# Tuning a minibinder against a GatB/YqeY domain protein

The target is a GatB/YqeY domain-containing protein from Hyphomicrobiales. Its binding site is mostly helical, with small side chains lying between lysines and arginines.

Target sequence: MSLIAQIKTDLLESRKARTDAVRTALLTTLSAEIATVGKTKENRDTTEEEASAVVRKFVKNAGQTLSDLEKAGRDTGAIQHELAILKAYLPAAPTIEELEAAIAEIVAGSDATGGKPGALRGLVMKNLKDRFGDRFDGAAAAPVVGRVLGA

Starting binder, 85 residues: SFEELKEEFEREVSRARSEEEALDILLYYLGRGRDYAKDIAEALRARGDEPQAESAYARYMREFFREFDALYDKAFEALEARERS

The two are predicted to dock like this:
Amino acid sequence: MSLIAQIKTDLLESRKARTDAVRTALLTTLSAEIATVGKTKENRDTTEEEASAVVRKFVKNAGQTLSDLEKAGRDTGAIQHELAILKAYLPAAPTIEELEAAIAEIVAGSDATGGKPGALRGLVMKNLKDRFGDRFDGAAAAPVVGRVLGA
Amino acid sequence: SFEELKEEFEREVSRARSEEEALDILLYYLGRGRDYAKDIAEALRARGDEPQAESAYARYMREFFREFDALYDKAFEALEARERS
Repeated sequence: MSLIAQIKTDLLESRKARTDAVRTALLTTLSAEIATVGKTKENRDTTEEEASAVVRKFVKNAGQTLSDLEKAGRDTGAIQHELAILKAYLPAAPTIEELEAAIAEIVAGSDATGGKPGALRGLVMKNLKDRFGDRFDGAAAAPVVGRVLGA
Repeated sequence: SFEELKEEFEREVSRARSEEEALDILLYYLGRGRDYAKDIAEALRARGDEPQAESAYARYMREFFREFDALYDKAFEALEARERS
């Protein structure tokens, strides 16, 4: 099932169940935003790639809201719930084993880098981002890269 | 206007023949409400009033979501009642 169809189905189910007002409000807003993207640009249907970008935007905005609430010492339960819901629509992060295998392949292919440690780390991070795309999380990958390259 | 858009939405959503149709109508009109709020914010920005533009956008979006959500729930309950009868 496509991302757009999945979100719309989840929204309808959430509104019928009436057990999770936070989820219903979030998915209503998310679905409306997604529907607008293609119409605003070229008066067409929104693509799956565009929908994924909207979800990532919502994650970013929710992350900022979480940070603001923490600084203000306010309750974060609702925004944490929203973040969990949003992240479930994004691809799962690579496992540590997947990262380690990819790093080894990248290092093996890039022996001609000139030997600078910082350049190798940067090259590896760039190649991991290219390889994993939307699954790539630089904050999660960086410690693994450091451990593998330092070993 | 906001009131014209709300009246149009209420009319259209009350004519929905299924829960999915009602949802599609809700999403369409929330998009139109957002366009309306963006137009107002852009007009304020053109006058150099960025703080009022942001405040107006946020206020209109909250009002659209609250009002349209309430109207949708009324239509949704009517559809559910019809299914039970």

The binder meets the site with its second and third helices. All structures and outcomes here are model predictions, so experiments might show something different. Each trial modifies the running best, initially the starting binder, and is compared with it. Substitutions always refer to the binder.

## Trial 1: D24→Y + R34→Q

On the binder's second helix, D24 forms a salt bridge with target K8, and R34 forms one with target E33 while lying near the like-charged target K57. With both substitutions, the binder is predicted to hold the target less firmly, and the pair is dropped.

The model cannot place this variant reliably. Neutral side chains cannot keep either salt bridge, which probably outweighs any relief from repulsion by K57.

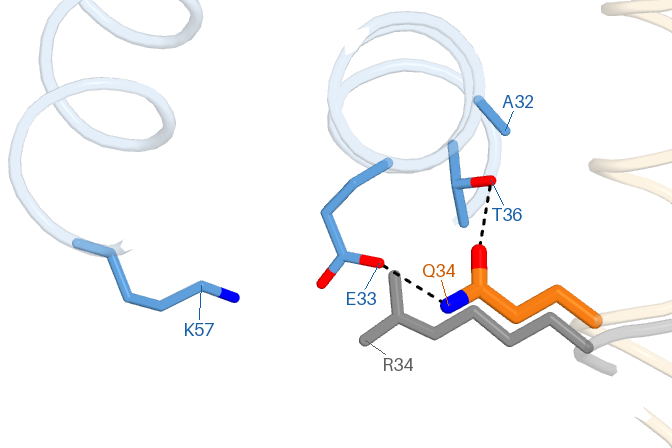
R34→Q near target A32, E33, T36 and K57, with the old side chain gray, the new one orange and target residues blue, as in all close-ups. These views use one predicted model apiece and draw its polar contacts as dashes; a bond that most other predictions lack is treated as absent in the text.

## Trial 2: L27→Y + R34→H

Binder L27 rests against target S31 and A32, and R34 pairs with target E33. In the model, these substitutions seem to hurt binding, so the starting design stays.

Again no dependable binding mode emerges. Tyrosine may be too large for this close approach between helices, and histidine is a short, mostly neutral replacement for arginine. Either could be responsible.

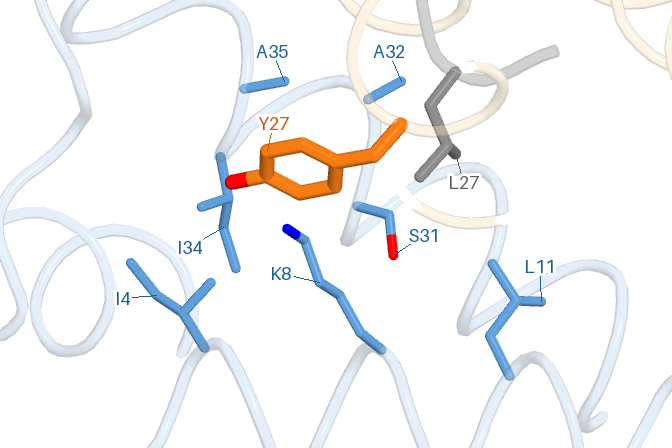
L27→Y near target K8, L11, S31 and A32.

## Trial 3: F76→Q

F76, on the binder's third helix, lies against target K16 and R18. The glutamine variant's predicted binding is stronger than that of the running best, and it is carried forward.

Q76 only brushes target R15, K16 and R18, so closer packing does not explain the gain. A polar amide may suit these charged surroundings better than an aromatic ring.

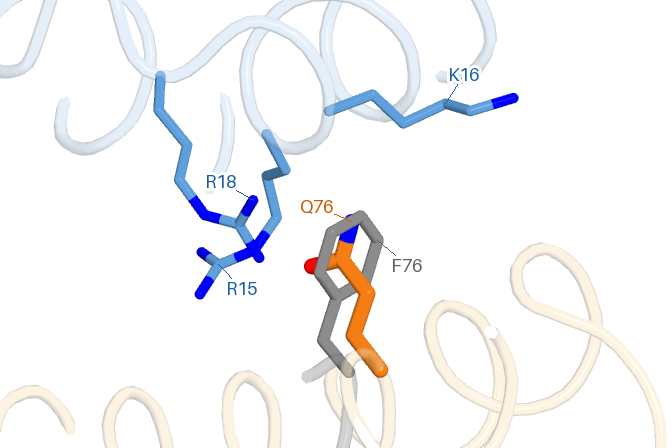
F76→Q beside target R15, K16 and R18.

## Trial 4: Q76→L

Binder Q76 makes light contact with target R15, K16 and R18. Compared with the running best, the leucine variant is computed to bind far more weakly, so glutamine stays.

The complex no longer settles into a trustworthy arrangement. Leucine is similar in size to glutamine but cannot form side-chain hydrogen bonds. Since glutamine also outperforms phenylalanine, this position appears to prefer polarity.

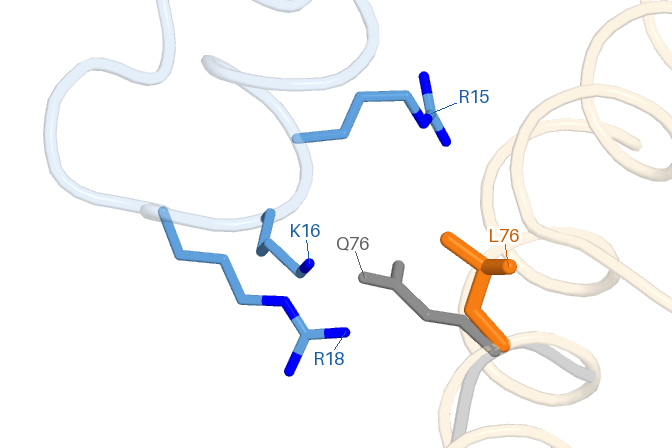
Q76→L beside target R15, K16 and R18.

## Trial 5: E19→Q + L27→I

Binder E19 lies along target K16 and forms a salt bridge with it, while L27 contacts target S31 and A32. Set against the running best, this variant shows superior predicted binding and takes its place.

Q19 keeps the contact with K16 without the salt bridge, and I27 rests on S31. Elsewhere, binder R34 now meets target T36, and binder Q76 hydrogen-bonds to the backbone of target R15. The pair may let the binder seat itself better, though neither substitution can be credited alone.

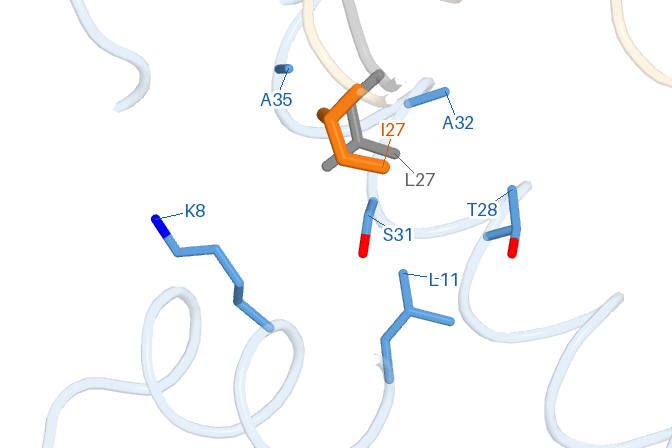
L27→I near target L11, T28, S31 and A32.

## Trial 6: F65→Y + E80→K

On the third helix, binder F65 sits against target T29, and E80 forms a salt bridge with target R18. Against the running best, the variant loses heavily on predicted affinity and is discarded.

Y65 only grazes T29, and K80 finds no lasting partner. Binder R34 gains contact with target E33, but Q76 loses its backbone hydrogen bond. Reversing a charge beside R18 is a plausible cause, although the new hydroxyl may also cost something.

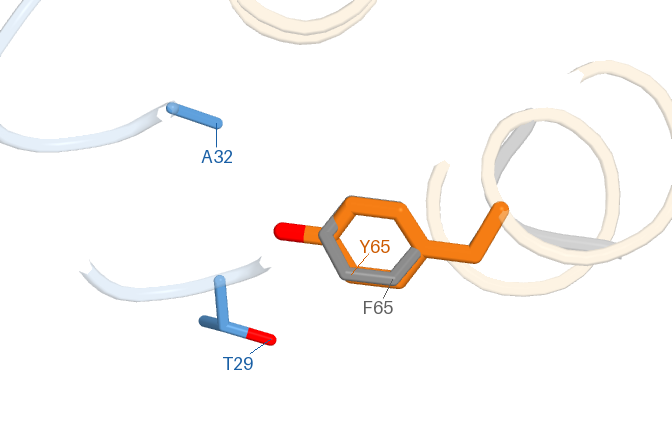
F65→Y beside target T29 and A32.

## Trial 7: G31→A + E77→D

Binder G31 barely reaches target T36, and E77 has only slight contact with target R18. With these substitutions, the binder is expected to hold the target more firmly, and both are kept.

A31 lightly meets target A32, A35 and T36, while D77 forms a salt bridge with R18. The shorter acid may position its charge better, and alanine generally steadies a helix relative to glycine. Both could contribute.

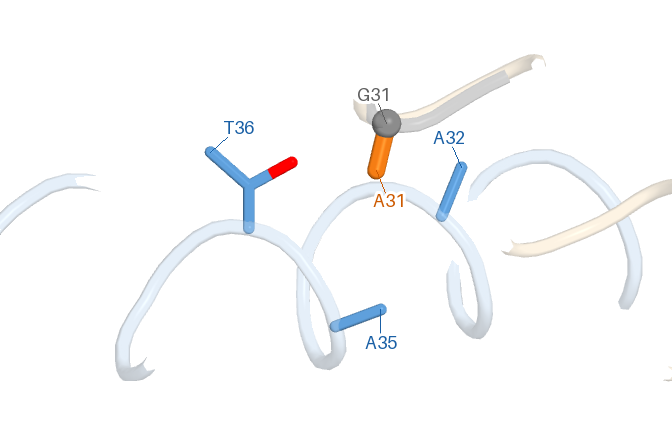
G31→A facing target A32, A35 and T36.

## Trial 8: L23→F + L30→I

Binder L23 nestles against target L11 and L12, and L30 covers target A32. The substitutions seem to hurt predicted binding badly, so both leucines stay.

The model finds no convincing placement. Both positions remain hydrophobic, which suggests that shape matters: phenylalanine adds bulk, and isoleucine branches closer to the backbone.

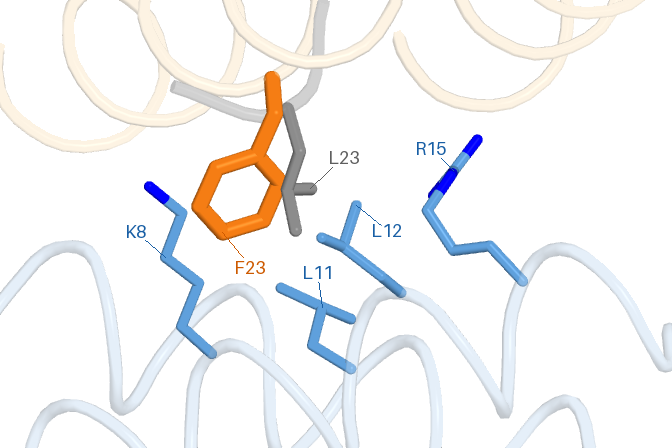
L23→F near target K8, L11, L12 and R15.

## Trial 9: L23→Y + A31→L

Binder L23 contacts target L11 and L12, while A31 skims target A32, A35 and T36. This variant's computed binding is far weaker than that of the running best, and it is set aside.

Its position on the target is again uncertain. Both side chains grow and may push the helices apart. An aromatic residue at 23 has now appeared in two large losses, though never alone.

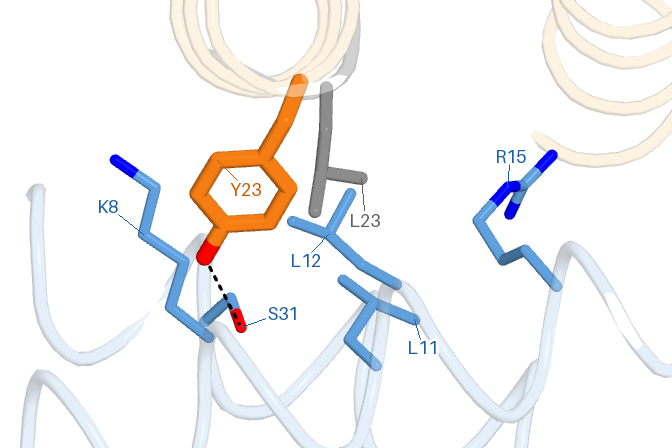
L23→Y near target L11, L12, R15 and S31.

## Trial 10: Y28→E

Y28, on the binder's second helix, leans on target K39. The glutamate variant and the running best are predicted to bind about equally, so tyrosine is retained.

E28 only brushes K39 and forms no salt bridge despite its opposite charge. The ring's contact therefore seems to contribute little.

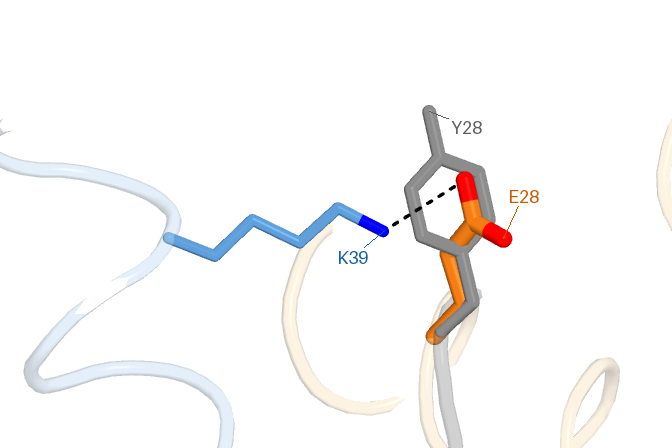
Y28→E beside target K39.

## Trial 11: L26→I + Y72→F

Binder L26 lightly touches target R15 and T28, and Y72 lies against R15. Set against the running best, the variant proves far inferior in predicted binding and is not kept.

I26 has no persistent contact with the target, while F72 still lies against R15. These small changes do not explain so large a loss. Altered packing within the binder or the missing hydroxyl might matter.

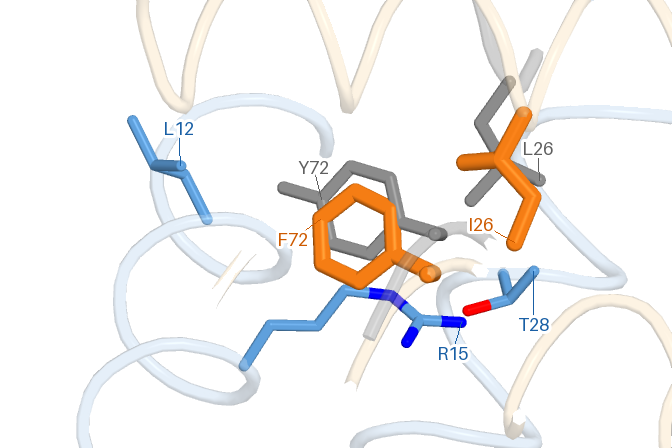
Y72→F and L26→I near target L12, R15 and T28.

## Trial 12: Y28→K + F65→Y + Y72→F

Binder Y28 contacts target K39, F65 now contacts target T28, and Y72 contacts target R15. Against the running best, this variant loses on modelled affinity and is dropped.

K28 makes no stable contact, perhaps repelled by K39. Yet Y65 reaches target T28 and T29, F72 stays on R15, and binder Q76 gains a hydrogen bond to target R18. The contacts do not single out a cause.

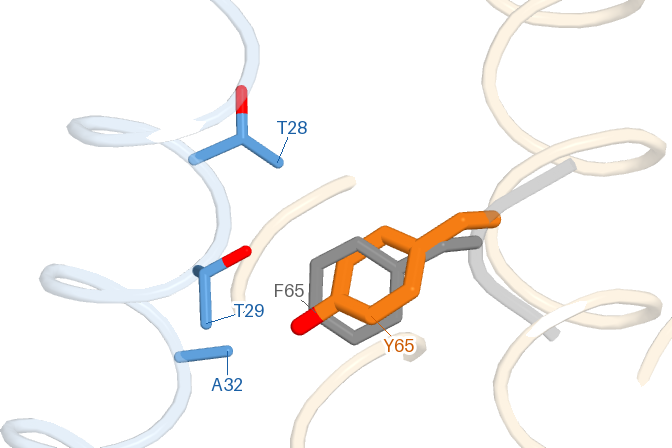
F65→Y near target T28, T29 and A32.

## Trial 13: D35→V + E63→R + S85→Q

Binder D35, on the second helix, grazes target T36 and T40. Neither E63 on the third helix nor S85 at the chain's end has a regular partner on the target. With all three substitutions, the binder is predicted to hold the target more firmly and becomes the running best.

V35 lightly touches target T36, K39 and T40, while R63 and Q85 remain unengaged. Binder A31 now presses against target A35, and binder F65 against target A32. The benefit may come indirectly from closer seating, and it cannot be assigned to one substitution.

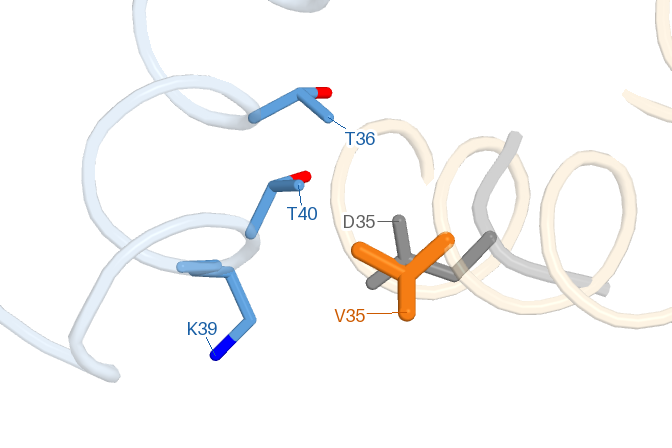
D35→V near target T36, K39 and T40.

## Trial 14: I27→L + R32→D + Y72→W

Binder I27 rests on target S31, R32 skims target K39, and Y72 lies against target R15. In the model, the combination seems to hurt binding greatly, and it is discarded.

L27 keeps the S31 contact, D32 forms a salt bridge with K39, and W72 reaches target L12 as well as R15. Binder L23 and K38 also gain contacts, with target K8 and E33 respectively. However, binder R34 leaves target T36, F65 leaves target A32, and Q76 loses its backbone hydrogen bond. The new contacts may come at the price of shifting the binder.

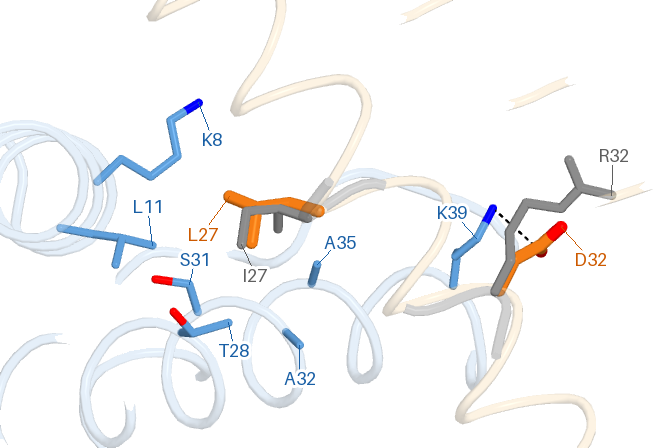
I27→L and R32→D near target S31, A32, A35 and K39.

## Trial 15: Y28→D + A31→Y + D69→E

Binder Y28 now only grazes target K39, A31 sits against target A35, and D69 forms a salt bridge with target R15. The variant's predicted binding is weaker than that of the running best, which stays.

D28 forms a salt bridge with K39, Y31 lies against target T36 and K39, and E69 keeps the bridge to R15 while resting against it. Binder R34 loses its close packing with target E33. A ring at 31 may act as a wedge, consistent with the earlier loss involving leucine there.

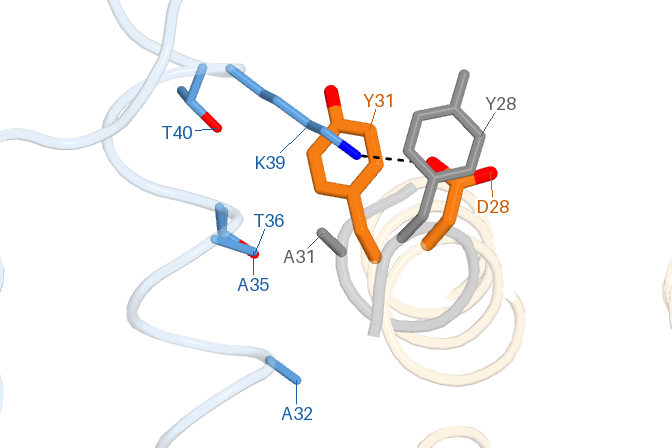
A31→Y and Y28→D near target A35, T36 and K39.

## Trial 16: L26→F + R32→D

Binder L26 brushes target R15 and T28, and R32 brushes target K39. The variant is computed to bind more weakly than the running best and is not adopted.

F26 settles against T28, and D32 again pairs with K39. Meanwhile, binder F65 loses contact with target A32, and binder Q76 no longer rests on target R18. Local gains seem to disturb the fit elsewhere.

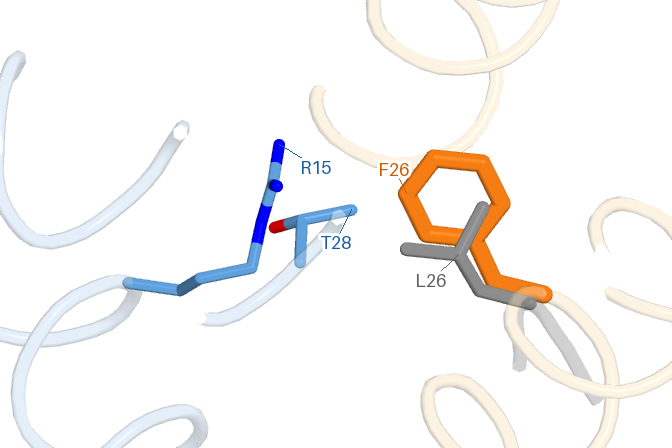
L26→F beside target R15 and T28.

## Trial 17: Y28→N + R62→N

Binder Y28 lightly touches target K39, while R62 on the third helix has no consistent target contact. Set against the running best, this variant's predicted binding is essentially indistinguishable, so nothing is carried forward.

N28 hydrogen-bonds to K39, but binder E20 loses a salt bridge with target K8, and binder R34 comes close to the like-charged target K57. These effects may cancel, or each may be small.

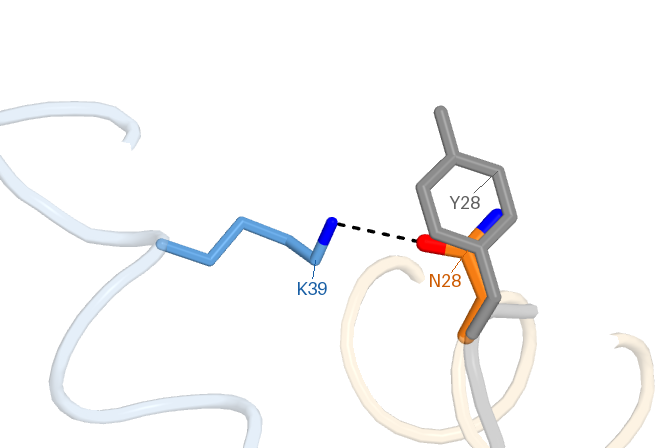
Y28→N beside target K39.

## The resulting design

The overall best comes from trial 13 and carries E19→Q + L27→I + G31→A + D35→V + E63→R + F76→Q + E77→D + S85→Q. It is predicted to bind far better than the starting design, with a confidently modelled interface.

Final binder: SFEELKEEFEREVSRARSQEEALDILIYYLARGRVYAKDIAEALRARGDEPQAESAYARYMRRFFREFDALYDKAQDALEARERQ

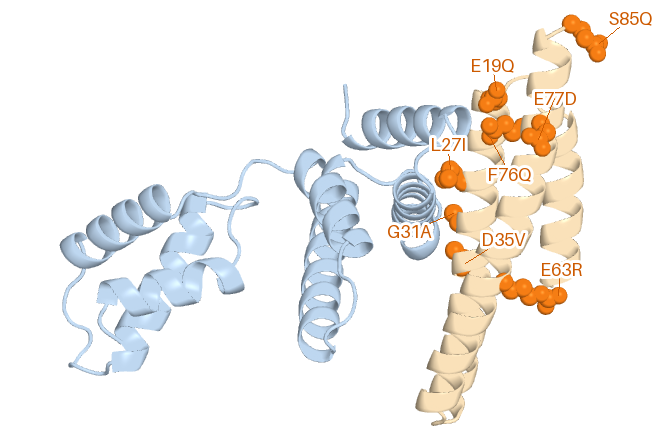
The whole final complex, with the target pale blue, the binder pale orange and side chains that differ from the start as orange spheres.

## What this target wants from a binder

The predictions favor a closely fitted hydrophobic center. Binder L23 meets target L11 and L12, I27 meets S31, L30 meets A32, and a small A31 meets A35. Binder F65 covers target T28, T29 and A32.

Around that center, they favor complementary charges. Binder E20 and D24 pair with target K8, D69 and D73 with R15, and D77 and E80 with R18. Binder R34 supplies the positive partner for target E33. Binder Y72 lies against target R15 and Q19 against K16, while position 76 prefers polar glutamine, which can hydrogen-bond to the backbone of R15.

The models argue most directly against a hydrophobic residue at binder position 76. Evidence from combined substitutions also cautions against added bulk at 23, 27 and 31, replacing L26 or Y72, and removing the charges at 24, 34 and 80. Position 28 is tolerant, and no variant that adds a salt bridge or hydrogen bond to target K39 improves predicted binding. A new contact appears worthwhile only when the rest of the interface keeps its fit.